The target was a Tir chaperone family protein from Pantoea.

Target sequence: MKPDDFFQKLQPLFKQLQVPEIPYNEKGFYTFVLSTGQIFLELTEVNTMVMLAFLPLPENLTVDLLLELLQANLTPDQPSRIVIAADKEEKQLCLWTDISTDKIYLEEIYPMLEQLNVTLEIIGRWFEDTKKQETGSKENNQRNLERGRQAEAMLNQRRR

Starting binder sequence: MRIVLPFAGEDDTVYVRSRRLAEHLARRGFDAVLLDPEEEELDEEEAAEVAEAFARENERMARYLRRRR

Here is the predicted structure of the unmutated complex.
């Protein structure tokens, strides 16, 4: 898909988000900032749009925290799944989802963006709570892990 | 859900609805285009923080794409 066609397919989303008419752009990625963070929309070379966002990883990563993040990638029966990945070099969590460019319609991509936005909020808040509890008492660590599991459950319930 | 802060396409063009934000983005080398200035207005400290964060995250995305491509 050419960048111009990608831009045109995004216009209904931009109108829904109340973005004014934007001139044609030849590059294949867009970004905007929500209250939760910055979202990127990228056209890939394989006719896929990727929505992505980054979150800083907490300083004191534990195996339990990483396993909880990996566990959130289970349960593929959701129509729109946010993939939780990590960028080791930038020390960022990368949240992403994708869709075929043939399926870029408002009714498909607006819920994807909303789900990414909600996921950013929940995980970001979880990481902030973990950062405040860097001393790592056993009870505090258990409470933070339970909060992350609760956040995951809420996301799954929302999609049903 | 609404876009709260700058919206960017490509080629460092950035669309904003705050005059102060446009000024801070321009100082950082963006081609800032002020759309509909009646929208949300940021104070100077907020505009500076948003401009810095936006520039930092765009550069992170650029590094990410170079590594992935």
């Amino acid at each position: 898909m050419k960048p111009d066609d990608f831009f045109q397919k995004l216009q209904p989303l931009f109108k829904q988000l109340q973005v004014p008419e934007i001139p044609y752009n030849e590059k294949g990625f867009y970004t905007f900032v929500l209250s939760t963070g910055q979202i990127f929309l990228e056209l890939t070379e394989v006719n896929t749009m990727v929505m992505l966002a980054f979150l800083p990883l907490p300083e004191n990563l534990t195996v339990d925290l990483l396993l909880e993040l990996l566990q959130a990638n289970l349960t593929p029966d959701q129509p729109s799944r946010i993939v939780i990945a990590a960028d080791k070099e930038e020390k960022q969590l990368c949240l992403w989802t994708d869709i075929s460019t043939d399926k870029i319609y408002l009714e498909e991509i607006y819920p994807m963006l909303e789900q990414l936005n909600v996921t950013l909020e929940i995980i970001g808040r979880w990481f902030e709570d973990t950062k405040k509890q860097e001393t790592g008492s056993k009870e505090n660590n258990q409470r933070n892990l339970e909060r992350g599991r609760q956040a995951e459950a809420m996301l799954n319930q929302r999609r049903r | 859900m609404r876009i709260v802060l700058p919206f960017a396409g490509e080629d460092d063009t950035v669309y904003v609805r705050s005059r102060r934000l446009a000024e801070h983005l321009a100082r950082r080398g963006f081609d800032a285009v002020l759309l509909d200035p009646e929208e949300e207005e940021l104070d100077e400290e907020e505009a500076a923080e948003v401009a810095e964060a936006f520039a930092r995250e765009n550069e992170r995305m650029a590094r990410y794409l170079r590594r992935r491509r």

All structures and binding effects described here were inferred by computation, and none was measured.

## Mutant 1: R67K

Against the starting binder, the first reference, R67K was predicted to bind far more weakly. In the binder's second helix, R67 had formed salt bridges with target D87 and E89. The mutant could not be placed reliably on the target. Lysine keeps the charge, so arginine's longer reach and forked tip may have mattered for engaging two acids.

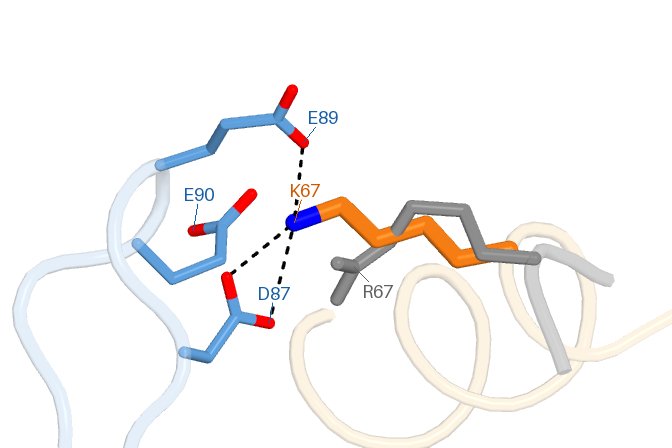
R67K beside target D87, E89 and E90, with the old side chain in gray, the new one in orange and target residues in blue. Each close-up shows one of several predicted models, with close polar atoms joined by dashes; the description keeps to bonds found in a majority of the models.

## Mutant 2: L5M/E10D/F54Y

When L5M/E10D/F54Y was set against the reference, its predicted binding was poorer. Binder L5 had paired backbones with target V33, E10 had rested on target K27, and binder F54 had lain against target T31, V33 and Q38. The mutant's pose was uncertain, and no single mutation could be blamed.

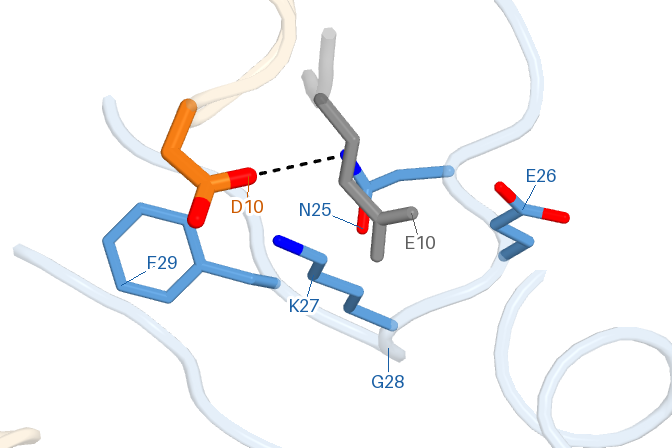
E10D with target N25, E26, K27, G28 and F29.

## Mutant 3: R2F

With R2F, the target was expected to be held more weakly. The arginine, near the binder's N-terminus, had only grazed target L34, and the phenylalanine merely brushed target V33. Elsewhere, binder M1, F54 and N58 lost contact with target N117, T31 and Q38, respectively, so the cost may have been indirect.

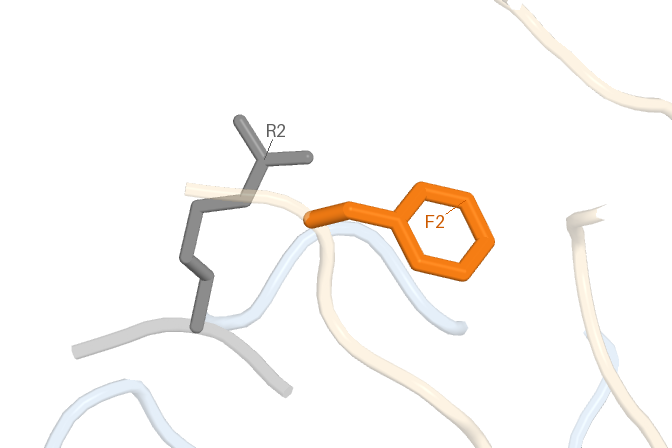
R2F, with the old binder laid onto the new pose and no target residue near enough to draw.

## Mutant 4: R68Q

As for R68Q, the binder ended up binding much worse in the prediction. R68, at the end of the second helix, had made a salt bridge with target E42, which neutral glutamine cannot do. But no dependable pose emerged, and the contacts could not establish that this was the cause.

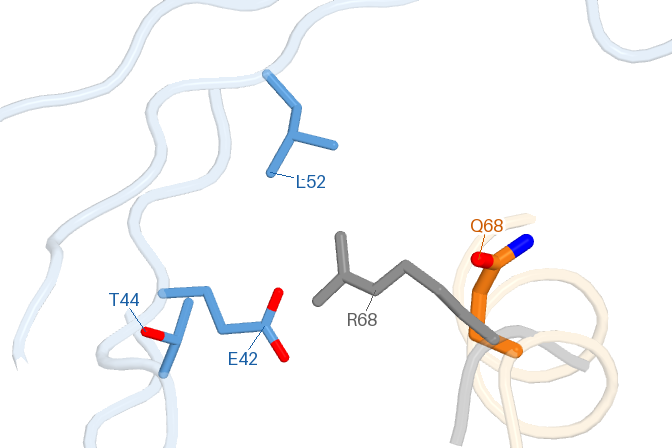
R68Q with target E42, T44 and L52.

## Mutant 5: L35K

Next to the reference, L35K was a weaker predicted binder. The leucine, in a binder loop, had sat against target P20. A proline ring offers nothing to a charged amine, which may explain the decline, though the lysine's placement remained uncertain.

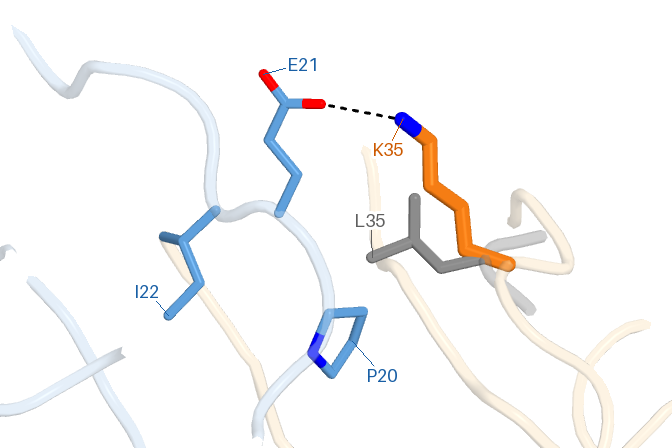
L35K with target P20, E21 and I22.

## Mutant 6: R17Y

R17Y was compared with the reference, and its computed binding was far inferior. Binder R17 had reached from a loop to hydrogen-bond with the backbone of target Q18. The mutant had no convincing pose; a rigid aromatic side chain perhaps could not reproduce that flexible polar contact.

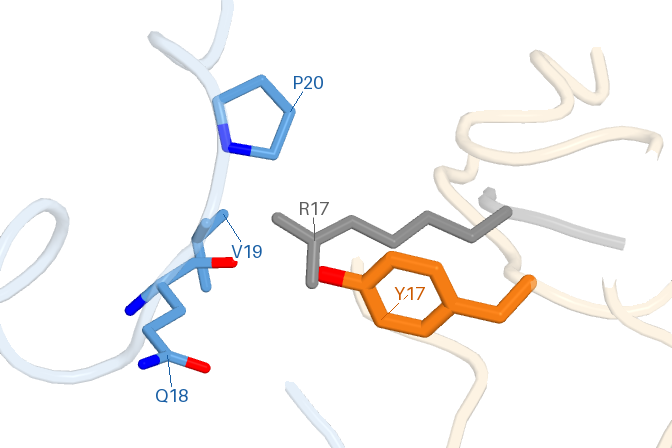
R17Y with target Q18, V19 and P20.

## Mutant 7: E57M

Adopting E57M was predicted to loosen the hold on the target greatly. E57, in the binder's second helix, had lain against target Q38. Methionine removed both charge and polarity beside that amide, but without a trustworthy pose the size of the loss went unexplained.

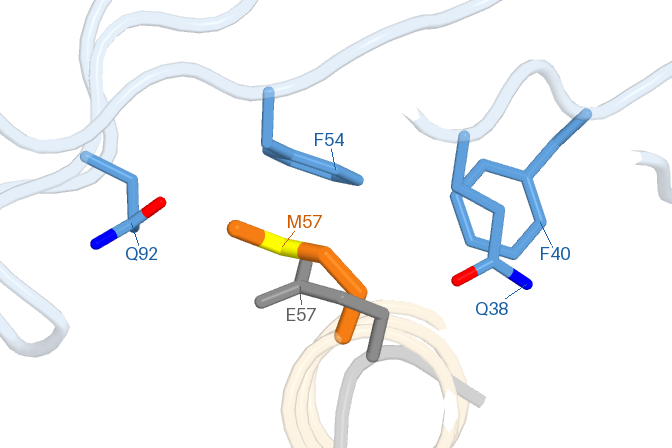
E57M with target Q38, F40, F54 and Q92.

## Mutant 8: E10G/N58H/R60K

E10G/N58H/R60K left the binder with worse predicted binding. Binder E10 had touched target K27, N58 had hydrogen-bonded to target Q38, and R60 had formed a salt bridge with target E90 while lying against target F54 and Q92. The new arrangement was unresolved, and the three effects could not be separated.

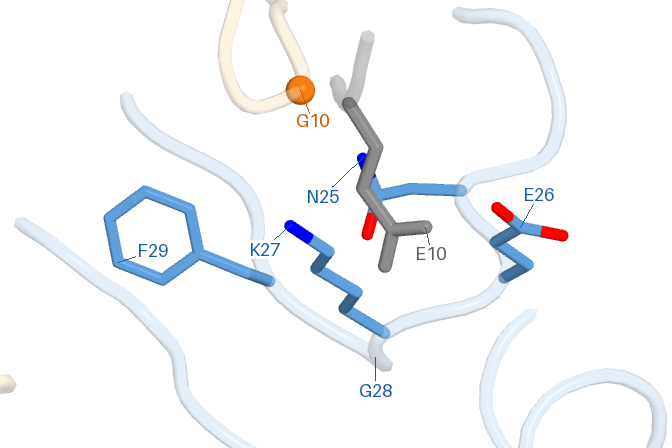
E10G with target N25, E26, K27, G28 and F29.

## Mutant 9: E57Q

E57Q, too, bound more weakly than the reference in the model. The glutamine left target Q38 to pack against target F40 and hydrogen-bond with Q92. Meanwhile, binder F54 lost target T31, and binder R60 lost target F54. Since methionine and glutamine had both fallen short, the negative charge may have helped seat this helix.

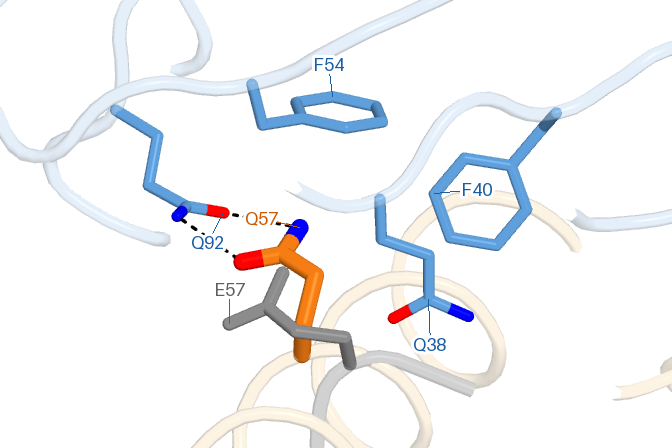
E57Q with target Q38, F40, F54 and Q92.

## Mutant 10: F7Q

Set against the reference, F7Q showed superior predicted binding. F7, in the binder's first strand, had covered target V19, I22 and F32, whereas the glutamine only skimmed target F29 and Y30. Binder L5 now occupied that hydrophobic patch and reached target F14, suggesting that the strand had shifted to a better fit.

Binder M61 also gained target E42, and R69 hydrogen-bonded to the backbone of target K27, although M1 lost target N117. This mutant became the reference.

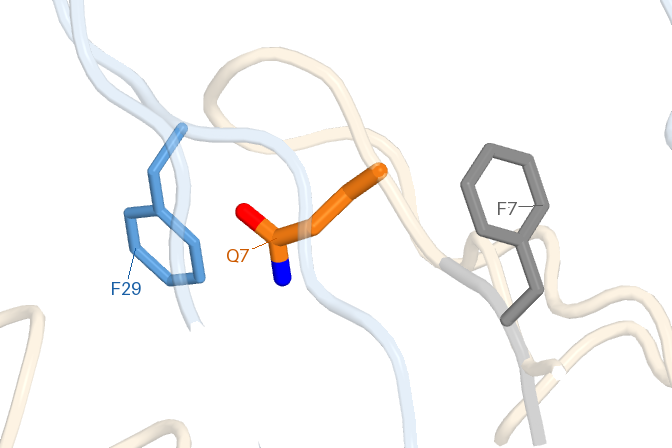
F7Q with target F29, the old binder laid onto the new pose.

## Mutant 11: N58Y/M61Q/R63M

With N58Y/M61Q/R63M, the expected grip on the target was much weaker. Binder N58 had touched target F29 and hydrogen-bonded to Q38, M61 had nestled among target F29, F40, E42, L52 and F54, and R63 had paired with target E90. A polar glutamine plausibly suited that largely hydrophobic site poorly, but the pose was unreliable and all three mutations remained suspects.

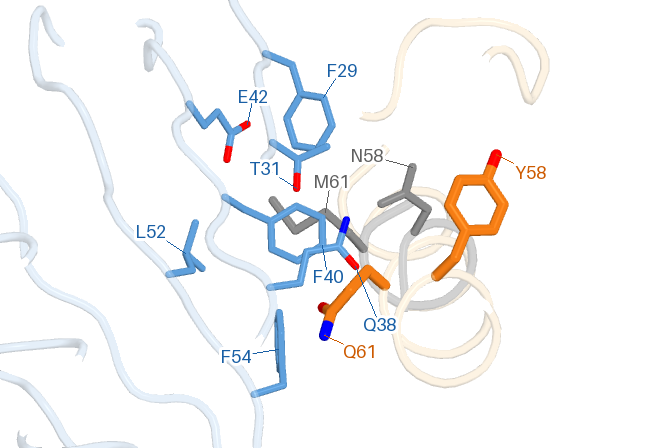
M61Q and N58Y with target F29, T31, Q38, F40, E42, L52 and F54.

## Mutant 12: R2D/L5F/M61N

As for R2D/L5F/M61N, predicted binding ended up far worse. Binder position 2 stayed marginal. F5 abandoned the hydrophobic patch that L5 had covered, pairing with and packing against target V33. N61 kept target F40 and F54 and hydrogen-bonded to Q38, but lost F29, E42 and L52.

Binder R17 also lost its hydrogen bond to target Q18. Poorer coverage of both hydrophobic surfaces probably outweighed the new contacts, though no mutation was isolated.

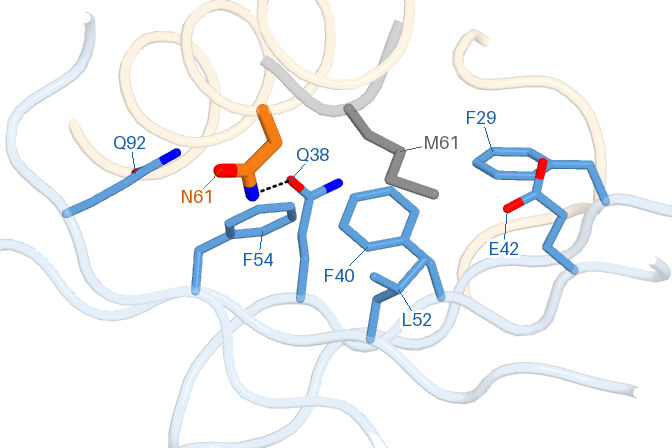
M61N with target F29, Q38, F40, E42, L52, F54 and Q92.

## Mutant 13: R68A

R68A and the reference were predicted to bind about equally. The salt bridge to target E42 disappeared, and alanine made no lasting contact. That bridge therefore seemed dispensable in this background, and its loss was an incomplete explanation for R68Q. The reference kept its arginine.

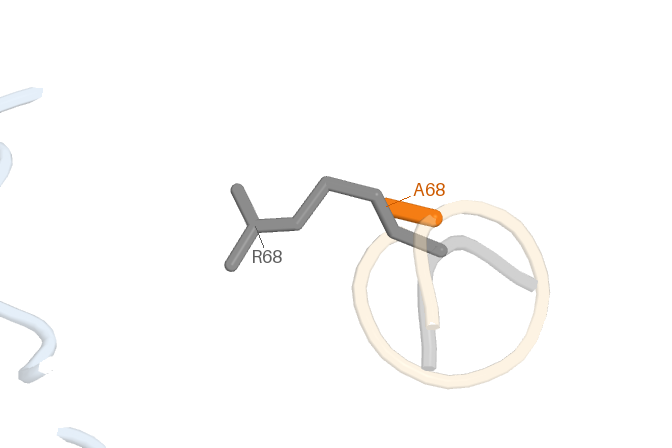
R68A, with the old binder laid onto the new pose and no target residue near enough to draw.

## Mutant 14: P6V

Compared with the reference, P6V had better computed binding. The proline had rested on target T31, whereas the valine settled against target V19, I22 and F32. Valine favors strands and restores the backbone NH that proline lacks, so it probably suited both the binder's strand and this hydrophobic patch. P6V joined F7Q in the reference.

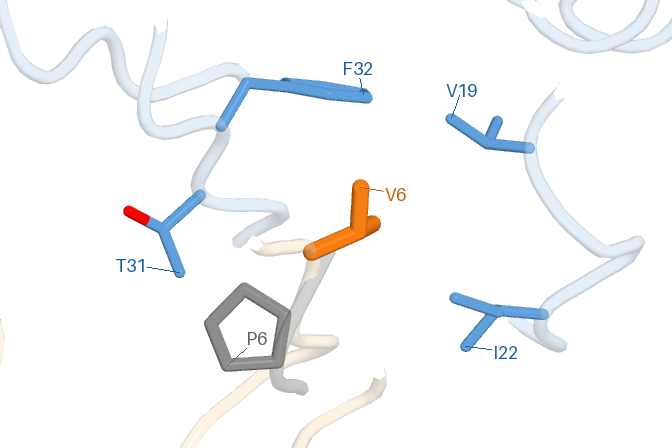
P6V with target V19, I22, T31 and F32.

## Mutant 15: R63L/L65F/R67K

Introducing R63L/L65F/R67K was expected to weaken the hold on the target. Binder L63 lost the salt bridge to target E90, and K67 lost those to D87 and E89. F65 kept target F29 and added E42.

Binder M1 and I3 gained packing, but R60 let go of target E90 and N58 lost its hydrogen bond to Q38. Disengaging the acidic patch was a likely cost, consistent with R67K alone.

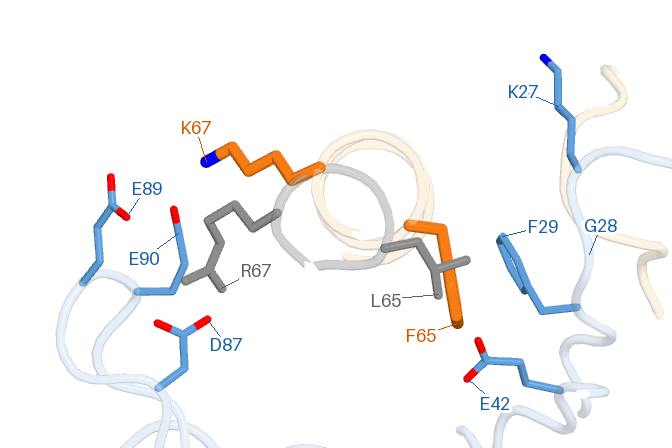
L65F and R67K with target K27, G28, F29, E42, D87, E89 and E90.

## Mutant 16: V4I/G9D/A62R

With V4I/G9D/A62R, the binder ended up binding far better in the prediction. Binder I4 kept the backbone pairing with target V33 and added packing against V33 and L34. D9 kept glycine's backbone pairing with target F29, packed against G28 and F29, and hydrogen-bonded through its backbone to N25. R62 lay against target F29, which alanine had scarcely reached.

Binder M1 also gained target Y110 and E114, and I3 gained F32, while binder F54 lost target V33. Larger side chains seemed to extend the interface while preserving the pairing, though none could be credited alone. All three were carried forward.

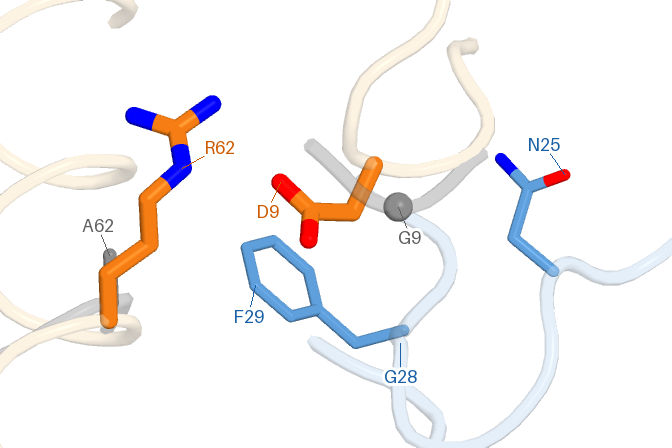
G9D and A62R with target N25, G28 and F29.

## Mutant 17: D11Y/N58T/R62W

Versus the new reference, D11Y/N58T/R62W was predicted to bind much more weakly. Binder D11 had hydrogen-bonded to target N25; tyrosine made no stable contact, and D9 lost N25 too. T58 and W62 still touched target F29, but asparagine's hydrogen bonds to target T31 and Q38 were gone. These polar losses offered a plausible joint explanation.

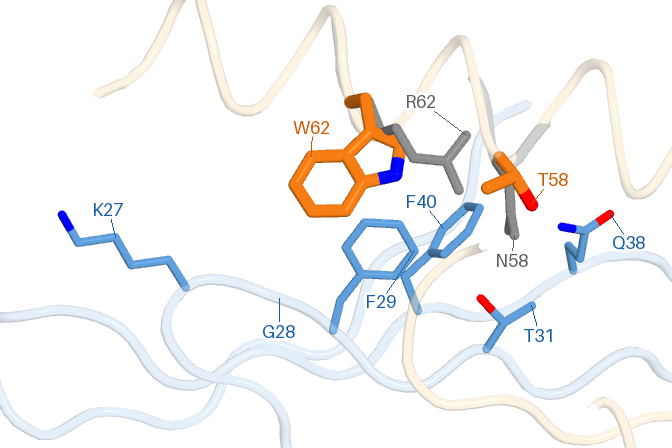
N58T and R62W with target K27, G28, F29, T31, Q38 and F40.

## Mutant 18: M1V

When M1V was set against the reference, its modelled binding was far poorer. The binder's N-terminal methionine had spanned target L34 and the helix residues Y110, L113 and E114. Valine reached only L34, and binder I4 lost that residue. Despite some new contacts elsewhere, the branched side chain appeared too short for the site.

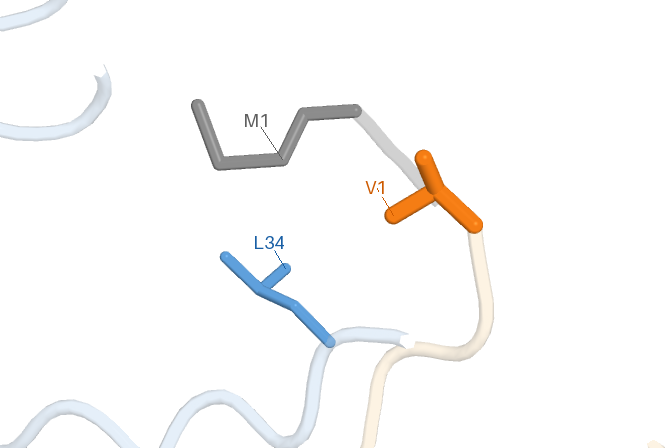
M1V with target L34, the old binder laid onto the new pose.

## Mutant 19: R17K/E57L/R68S

Under R17K/E57L/R68S, the target was predicted to be held far less tightly. The original binder residues had contacted the backbone of target Q18, target Q38 and target E42, respectively. No credible pose emerged. Earlier single mutants made positions 17 and 57 reasonable suspects, without excluding 68.

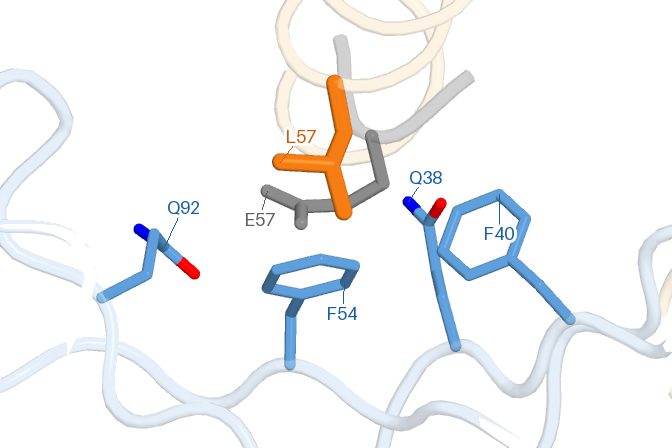
E57L with target Q38, F40, F54 and Q92.

## What the target favored

The best design carried V4I/P6V/F7Q/G9D/A62R. It was predicted to bind far better than the starting binder, with a confidently modelled interface.

Final binder sequence: MRIILVQADEDDTVYVRSRRLAEHLARRGFDAVLLDPEEEELDEEEAAEVAEAFARENERMRRYLRRRR

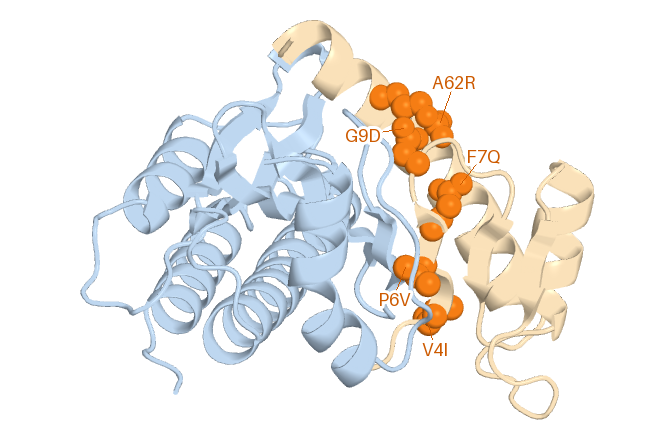
The final complex, with the target in pale blue, the binder in pale orange and side chains differing from the start as orange spheres.

The predictions favored a binder strand paired with the target's backbone at F29, T31 and V33. Along it, they favored isoleucines at binder positions 3 and 4, valine over proline at 6 to cover target V19, I22 and F32, and glutamine over phenylalanine at 7. Long, flexible methionines suited position 1, against the target helix, and position 61, among target F29, F40, L52 and F54.

Around this core, the favored designs kept binder R60, R63 and R67 facing target D87, E89 and E90, aspartates at 9 and 11 by target N25, and N58 bonded to target T31 and Q38. They also retained R17 by target Q18, L35 on target P20 and E57 by target Q38. Position 68 tolerated alanine in one background, although glutamine fared badly in another.

The predictions argued against shortening M1, replacing R67 with lysine, neutralizing E57, or introducing phenylalanine at 2, tyrosine at 17 or lysine at 35. Polar residues at 61 also looked unfavorable, though they were tested only alongside other mutations.